# A minibinder against an Acidobacteriota HTH domain protein

The binder covered a mostly helical surface of a DNA binding HTH domain-containing protein from Acidobacteriota. Methionine, leucine, isoleucine and phenylalanine side chains formed a hydrophobic patch there, bordered by acidic and basic residues. The starting design, a 74-residue minibinder, laid its second helix across this patch, while its first and third helices met the target's N-terminal helix.

Target sequence: MIKAKMESLIDEMIDGGIRLEDALAEFEKCFILKALERHRGHLSNTAKFLGIHRNTLSSRLKTYKKVRTKRRS

Starting design: SIADIFEALLESGDEELARIFADAFEEALDTLLDRRIARAPDPEAAEARADRIDEKLDEVLDEFRRQIRERFGQ

Backbone model:
């Protein structure tokens, strides 16, 4: 069943040094970005689809932009 | 808890949400594995470990996507 397969995956992630907090953060980022893409960048539609408040979505998107501060043009 | 979320998604009746969740889970873990390999003091050991994780990830996602088809694509 999915639960047993998930437990096996989690065991391998732990052995591999994948921290739960890092996995949750990366998943949240990927999920939100994919949902935003499917809703053509519309914040209100994306937030409604995600079941979160628009302000929560906006705040998280700002966090993702900080990851790009290393590059300069 | 993530397994519980997968089961809740199947019960939710929202196929699009369930598929986006699976795709995001896959991409997120792939990204984390690439990052681990790039930073590892022993890249060969890290790559071998990543391969094992990917194998388990494929097992989870194949099962979840199969259940999506059973519940929604029927």
């Amino acid at each position: 069943m999915i639960k047993a397969k998930m437990e096996s995956l989690i065991d391998e992630m732990i052995d591999g040094g994948i921290r739960l907090e890092d996995a949750l953060a990366e998943f949240e980022k990927c999920f939100i970005l994919k949902a935003l893409e499917r809703h053509r960048g519309h914040l209100s539609n994306t937030a409604k689809f995600l079941g979160i408040h628009r302000n929560t979505l906006s705040s998280r998107l700002k966090t993702y932009k900080k990851v790009r501060t290393k590059r300069r043009s | 808890s993530i397994a519980d979320i997968f089961e809740a998604l199947l019960e939710s009746g929202d196929e699009e949400l369930a598929r986006i969740f699976a795709d995001a889970f896959e991409e997120a873990l792939d990204t984390l594995l690439d990052r681990r390999i790039a930073r590892a003091p022993d890249p060969e050991a890290a790559e071998a470990r990543a391969d094992r994780i990917d194998e388990k990830l494929d097992e989870v996602l194949d099962e979840f996507r199969r259940q999506i088809r059973e519940r929604f694509g029927q």

All structures and effects on binding described here were computed, and none was tested by experiment. Each step applied one or more binder changes to the incumbent, the best design up to that point, and was judged against it.

## Helix 2 and its flanking contacts

Step 1, L32->M, ranked about level with the starting design, which remained the incumbent. The leucine had touched target I18, D22, A23 and E26, whereas methionine retained only D22 and E26. Binder R36 also lost contact with target I18. These losses carried no evident predicted cost.

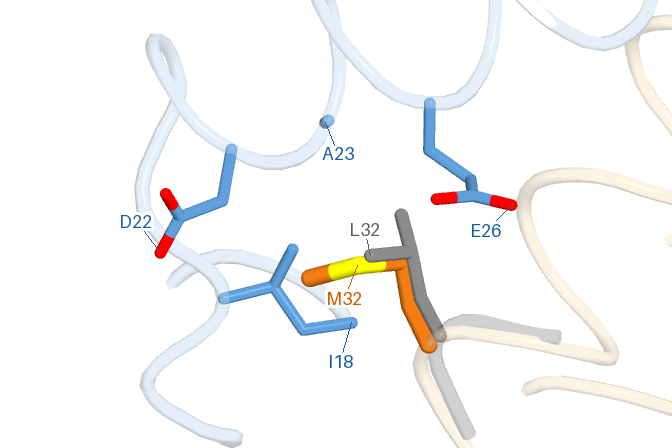
Binder L32->M beside target I18, D22, A23 and E26, with the old side chain in gray, the new one in orange and target residues in blue. Throughout, dashed lines are the polar contacts of just the one model drawn; only those that persist from model to model count as bonds in the text.

Step 2, I20->E + I53->L, ranked worse and was dropped. Binder I20 had rested against target F31, K34 and R38, and binder I53 against target E12 and M13. The variant could not be placed reliably on the target. A carboxylate beside the F31 ring may have been unfavorable despite the nearby positive charges, but neither change was examined alone.

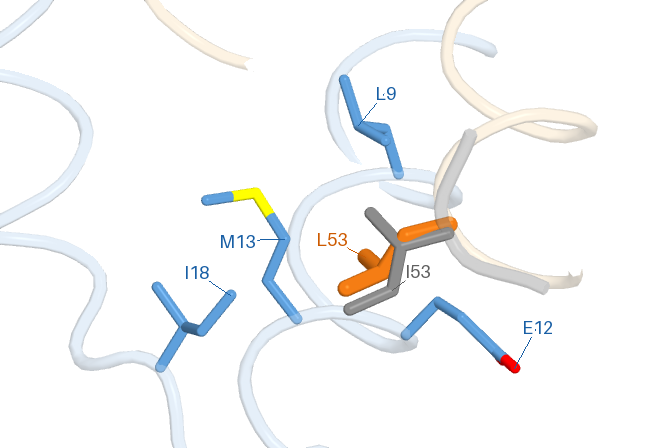
Binder I53->L with target L9, E12, M13 and I18.

Step 3, I20->V + F25->L + R36->K, was favored by the calculation and became the incumbent. Valine kept target F31 and R38, while leucine kept target F27 but gave up M6 and L9. Lysine hydrogen-bonded to the target backbone at G17, where arginine had used G16. Elsewhere, binder E7, E16 and F64 gained target I2, R38 and M6, respectively, and binder F6 lost target I2 and M6. Smaller side chains may have let the helices settle differently, although no single change could be credited.

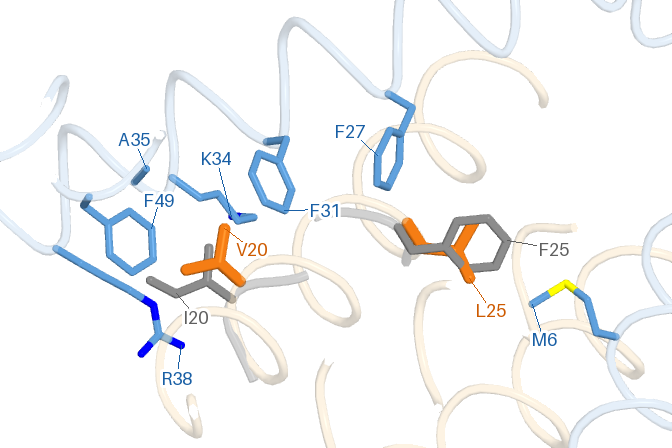
Binder I20->V + F25->L among target residues including M6, F27, F31 and R38.

Step 4, D23->M, came out behind in the prediction and was not kept. The aspartate had lain against target K34 and formed a salt bridge with R38. Methionine made no lasting contact, and the bridge from binder D4 to target K3 also disappeared. Removing a negative charge from this basic edge probably contributed.

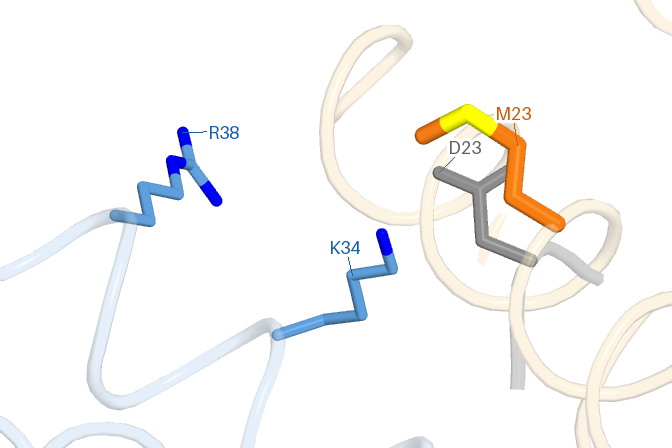
Binder D23->M near target K34 and R38.

Step 5, E16->M, gave a better predicted binder and was carried forward. Glutamate had touched target R38 and F49 and hydrogen-bonded to H39. Methionine lay against the same residues without that bond, suggesting that a flexible nonpolar chain suited these aromatic neighbors better. On helix 1, binder F6 regained target I2 and M6, while binder A3, D4 and E7 lost contacts.

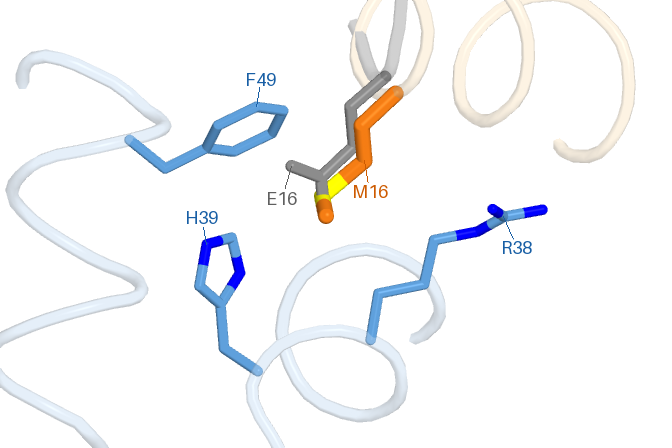
Binder E16->M beside target R38, H39 and F49.

Step 6, A28->Y, ranked far lower than the incumbent and was discarded. The alanine had sat against target E26, F27 and C30, in the middle of the interface. With tyrosine, no dependable complex emerged. The likely reason was steric, since a space fitted to a methyl group would hardly admit a phenol ring.

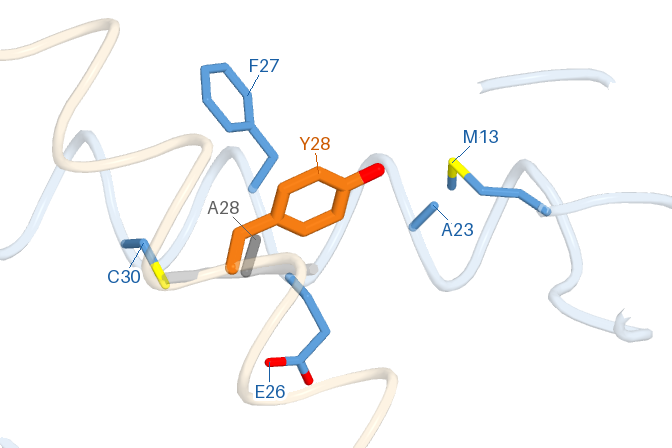
Binder A28->Y with target M13, A23, E26, F27 and C30.

Step 7, E27->L + R35->Q + R52->E, was disfavored, and the incumbent stood. The original residues had formed salt bridges with target K34, E26 and E12, respectively. Leucine retained only target C30, glutamine found no stable partner, and the new glutamate lay close to the like-charged E12. Poorer charge complementarity was a plausible cause, though the share of each change was unresolved.

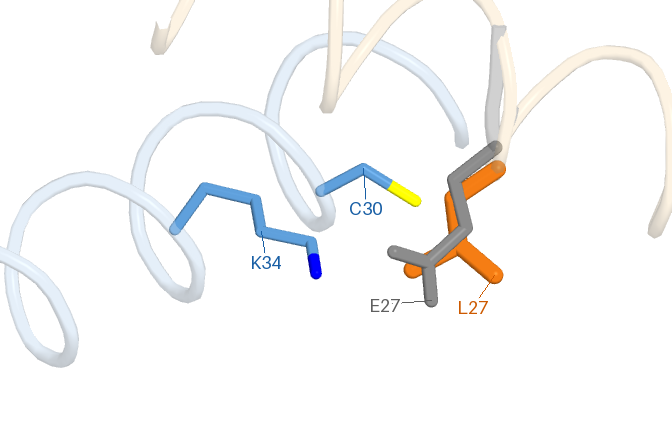
Binder E27->L next to target C30 and K34.

Step 8, L17->Y + T31->N, ranked higher, and both changes were retained. Tyrosine met target F31 and F49, as leucine had, while asparagine added a hydrogen bond to the existing contact with target E26. Binder A3 replaced F6 against target M6, and binder F64 lost target I2. The gain may have come from aromatic packing, the new hydrogen bond or both.

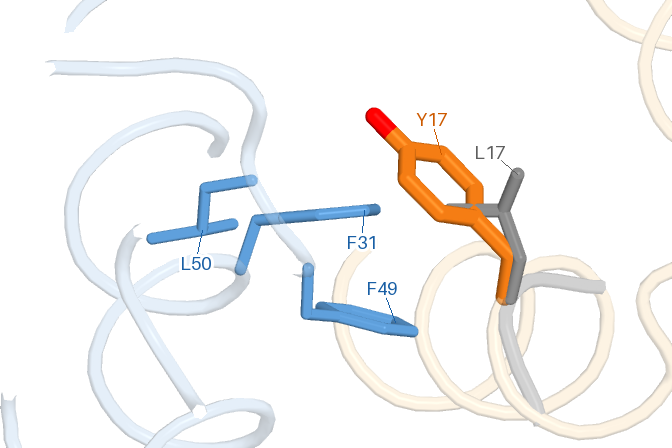
Binder L17->Y with target F31, F49 and L50.

## Helix 3 and neighboring positions

Step 9, A24->L + I53->Y, was strongly disfavored by the calculation and was rejected. Binder A24 had fitted against target F27, C30 and F31, and binder I53 against target E12 and M13. The variant's position on the target was too uncertain to assign contacts. Both changes added bulk within the interface, so crowding at either site could have been responsible.

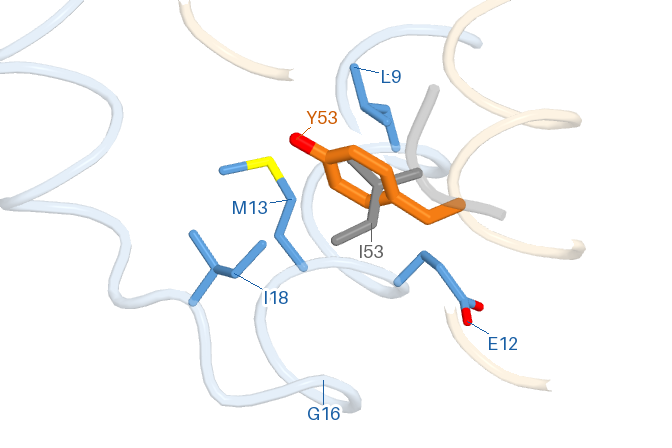
Binder I53->Y among target L9, E12, M13, G16 and I18.

Step 10, K56->R + Q67->L, came out ahead in the prediction and supplied the new incumbent. Arginine kept the lysine's contacts with target L9 and E12 and also reached S8. Leucine settled against target I2, which glutamine had only grazed. Binder F6 and F64 recovered target M6 and I2, respectively, although binder I2 and K36 each lost some contact. Fuller coverage of the target's N-terminal helix may have explained the joint benefit.

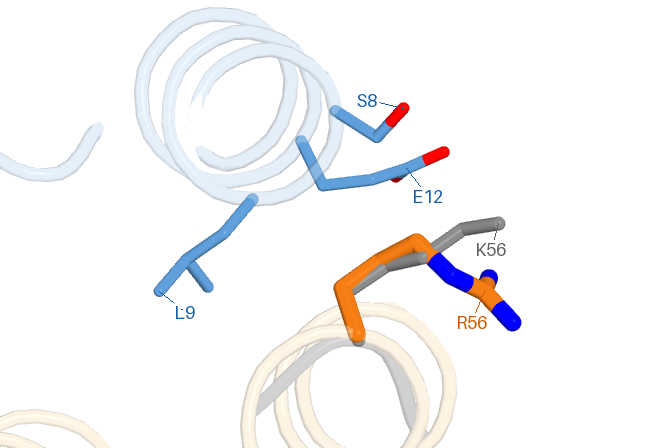
Binder K56->R alongside target S8, L9 and E12.

Step 11, A40->S, left the ranking essentially unchanged and was not adopted. Neither alanine nor serine engaged the target consistently from this binder loop, which probably explained why an added hydroxyl mattered so little.

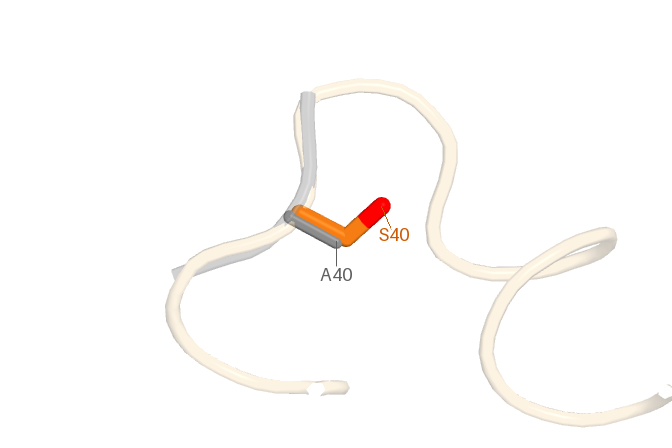
Binder A40->S, with no target residue near enough to be drawn.

Step 12, F6->Y + R56->Y, produced a much poorer predicted binder and was set aside. Binder Y6 kept target M6 but lost I2, while Y56 touched target S8, L9 and E12, as arginine had. Binder L32 and K36 both lost target I18, although new contacts appeared elsewhere. A hydroxyl among nonpolar residues or the loss of positive charge near E12 could have been costly, but the step did not distinguish these possibilities.

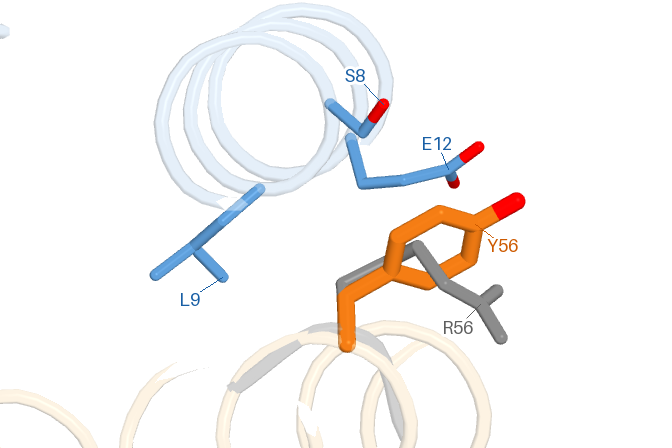
Binder R56->Y alongside target S8, L9 and E12.

Step 13, V60->S, ranked far worse, so valine stayed. It had nestled among target K5, M6 and L9, whereas serine only brushed target I2, K5 and M6. This isolated change suggested that the site needed nonpolar bulk, which a small polar side chain could not supply.

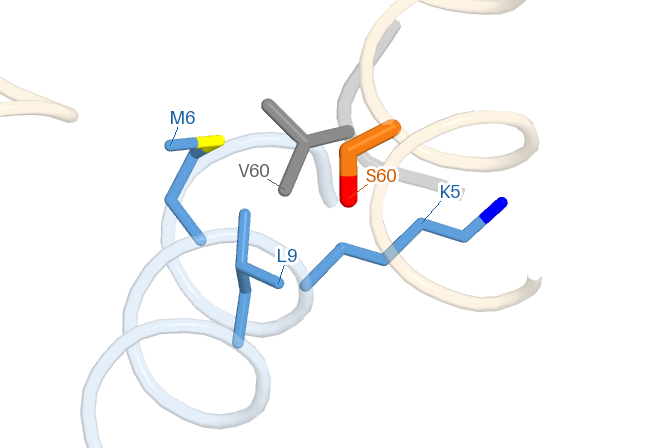
Binder V60->S facing target K5, M6 and L9.

## The surface around target F31 and K34

Step 14, E27->K, ranked lower and was not retained. Lysine still touched target C30, but the glutamate's salt bridge and side-chain contact with target K34 were gone. Binder F6 and L67 also lost contacts, and a new bridge from binder E63 to target K5 evidently did not compensate. As in step 7, the result was consistent with a preference for an acid opposite K34.

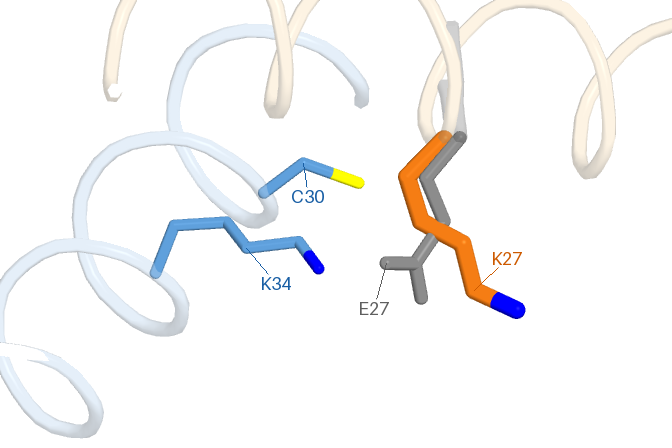
Binder E27->K next to target C30 and K34.

Step 15, F21->Y + E27->D, roughly tied with the incumbent and did not replace it. Tyrosine preserved the ring's contacts with target F27 and F31. Aspartate kept target C30 and the salt bridge to K34, though it no longer lay along that lysine, and binder M16 lost target R38. Conserving the ring and the charge appeared sufficient, although offsetting effects could not be excluded.

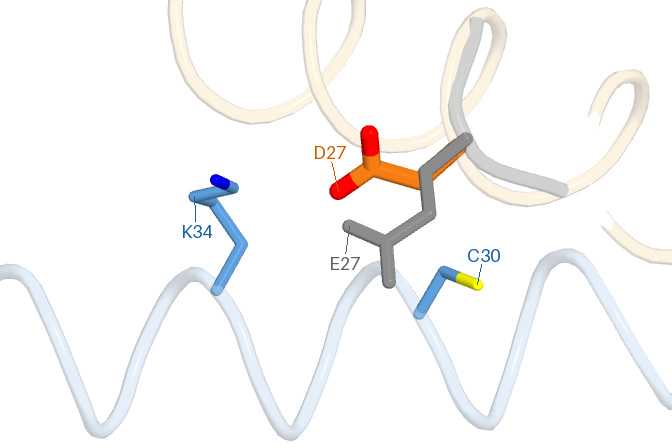
Binder E27->D with target C30 and K34.

Step 16, V20->A, fell far behind in the prediction and was discarded. In the incumbent, valine reached target F31, K34 and R38, whereas alanine reached only F31. Binder A3, D4 and F64 lost more distant contacts as well. A methyl group was probably too small to cover the aliphatic stems of the target's lysine and arginine.

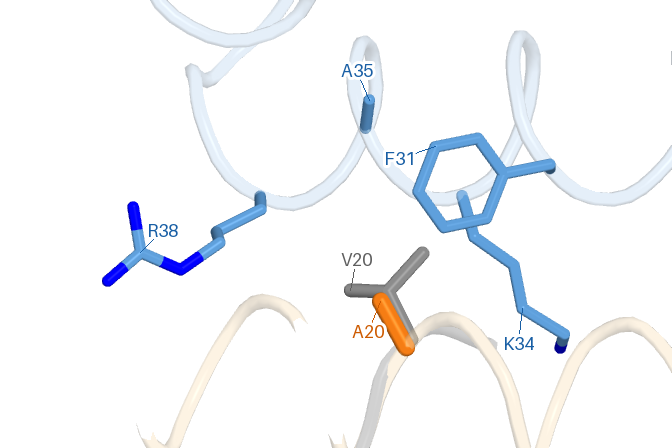
Binder V20->A among target F31, K34, A35 and R38.

Step 17, D4->E + E27->D + L67->N, was disfavored and left the incumbent in place. Binder E4 did not maintain the salt bridge to target K3, N67 gave up the leucine's contact with target I2, and binder L32 lost target I18. Binder D27 still bridged to target K34. Because that aspartate had been tolerated in step 15, the changes at positions 4 and 67 were the likelier causes, though neither was isolated.

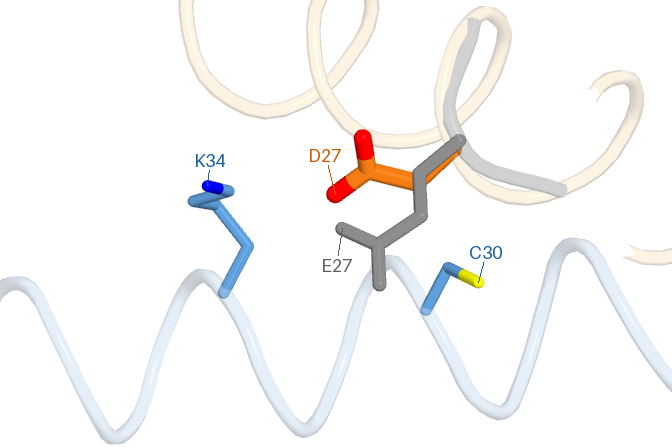
Binder E27->D shown beside target C30 and K34.

## The whole interface

The design from step 10 was the best overall and ranked far better than the start. It carried E16->M + L17->Y + I20->V + F25->L + T31->N + R36->K + K56->R + Q67->L, and its interface was predicted with confidence.

Final design: SIADIFEALLESGDEMYARVFADALEEALDNLLDRKIARAPDPEAAEARADRIDERLDEVLDEFRRLIRERFGQ

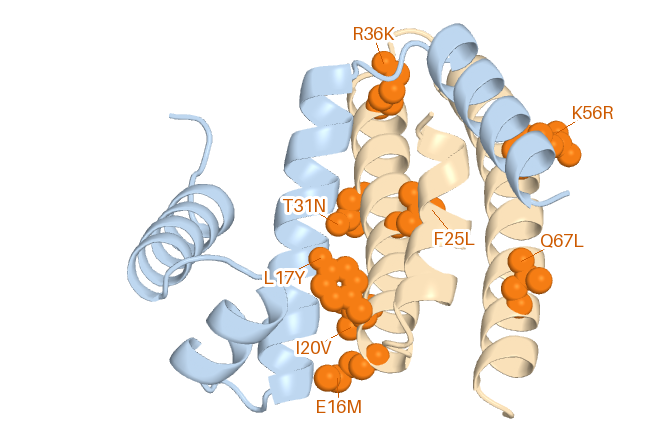
The final complex, with the target in pale blue, the binder in pale orange and side chains that differ from the start as orange spheres.

The predictions favored a closely fitted hydrophobic center. Binder A24 and A28 presented small side chains to target F27 and C30, flanked by an aromatic ring at binder position 21 and leucine at 25. Positions 20 and 60 called for branched nonpolar residues such as valine, and methionine was preferred to glutamate at 16, beside target F49. Binder Y17, L25, N31, K36, R56 and L67 belonged to favored combinations, so their individual value remained uncertain.

Around that center, the predictions favored complementary charges: acids at binder 23 and 27 facing the target's K34 and R38 edge and, on less direct evidence, arginines at binder 35 and 52 facing target E26 and E12. They argued against bulk at binder 28, against enlarging 24 and 53 together, against shrinking the valines at 20 or 60, and against removing or reversing the paired charges at the rim.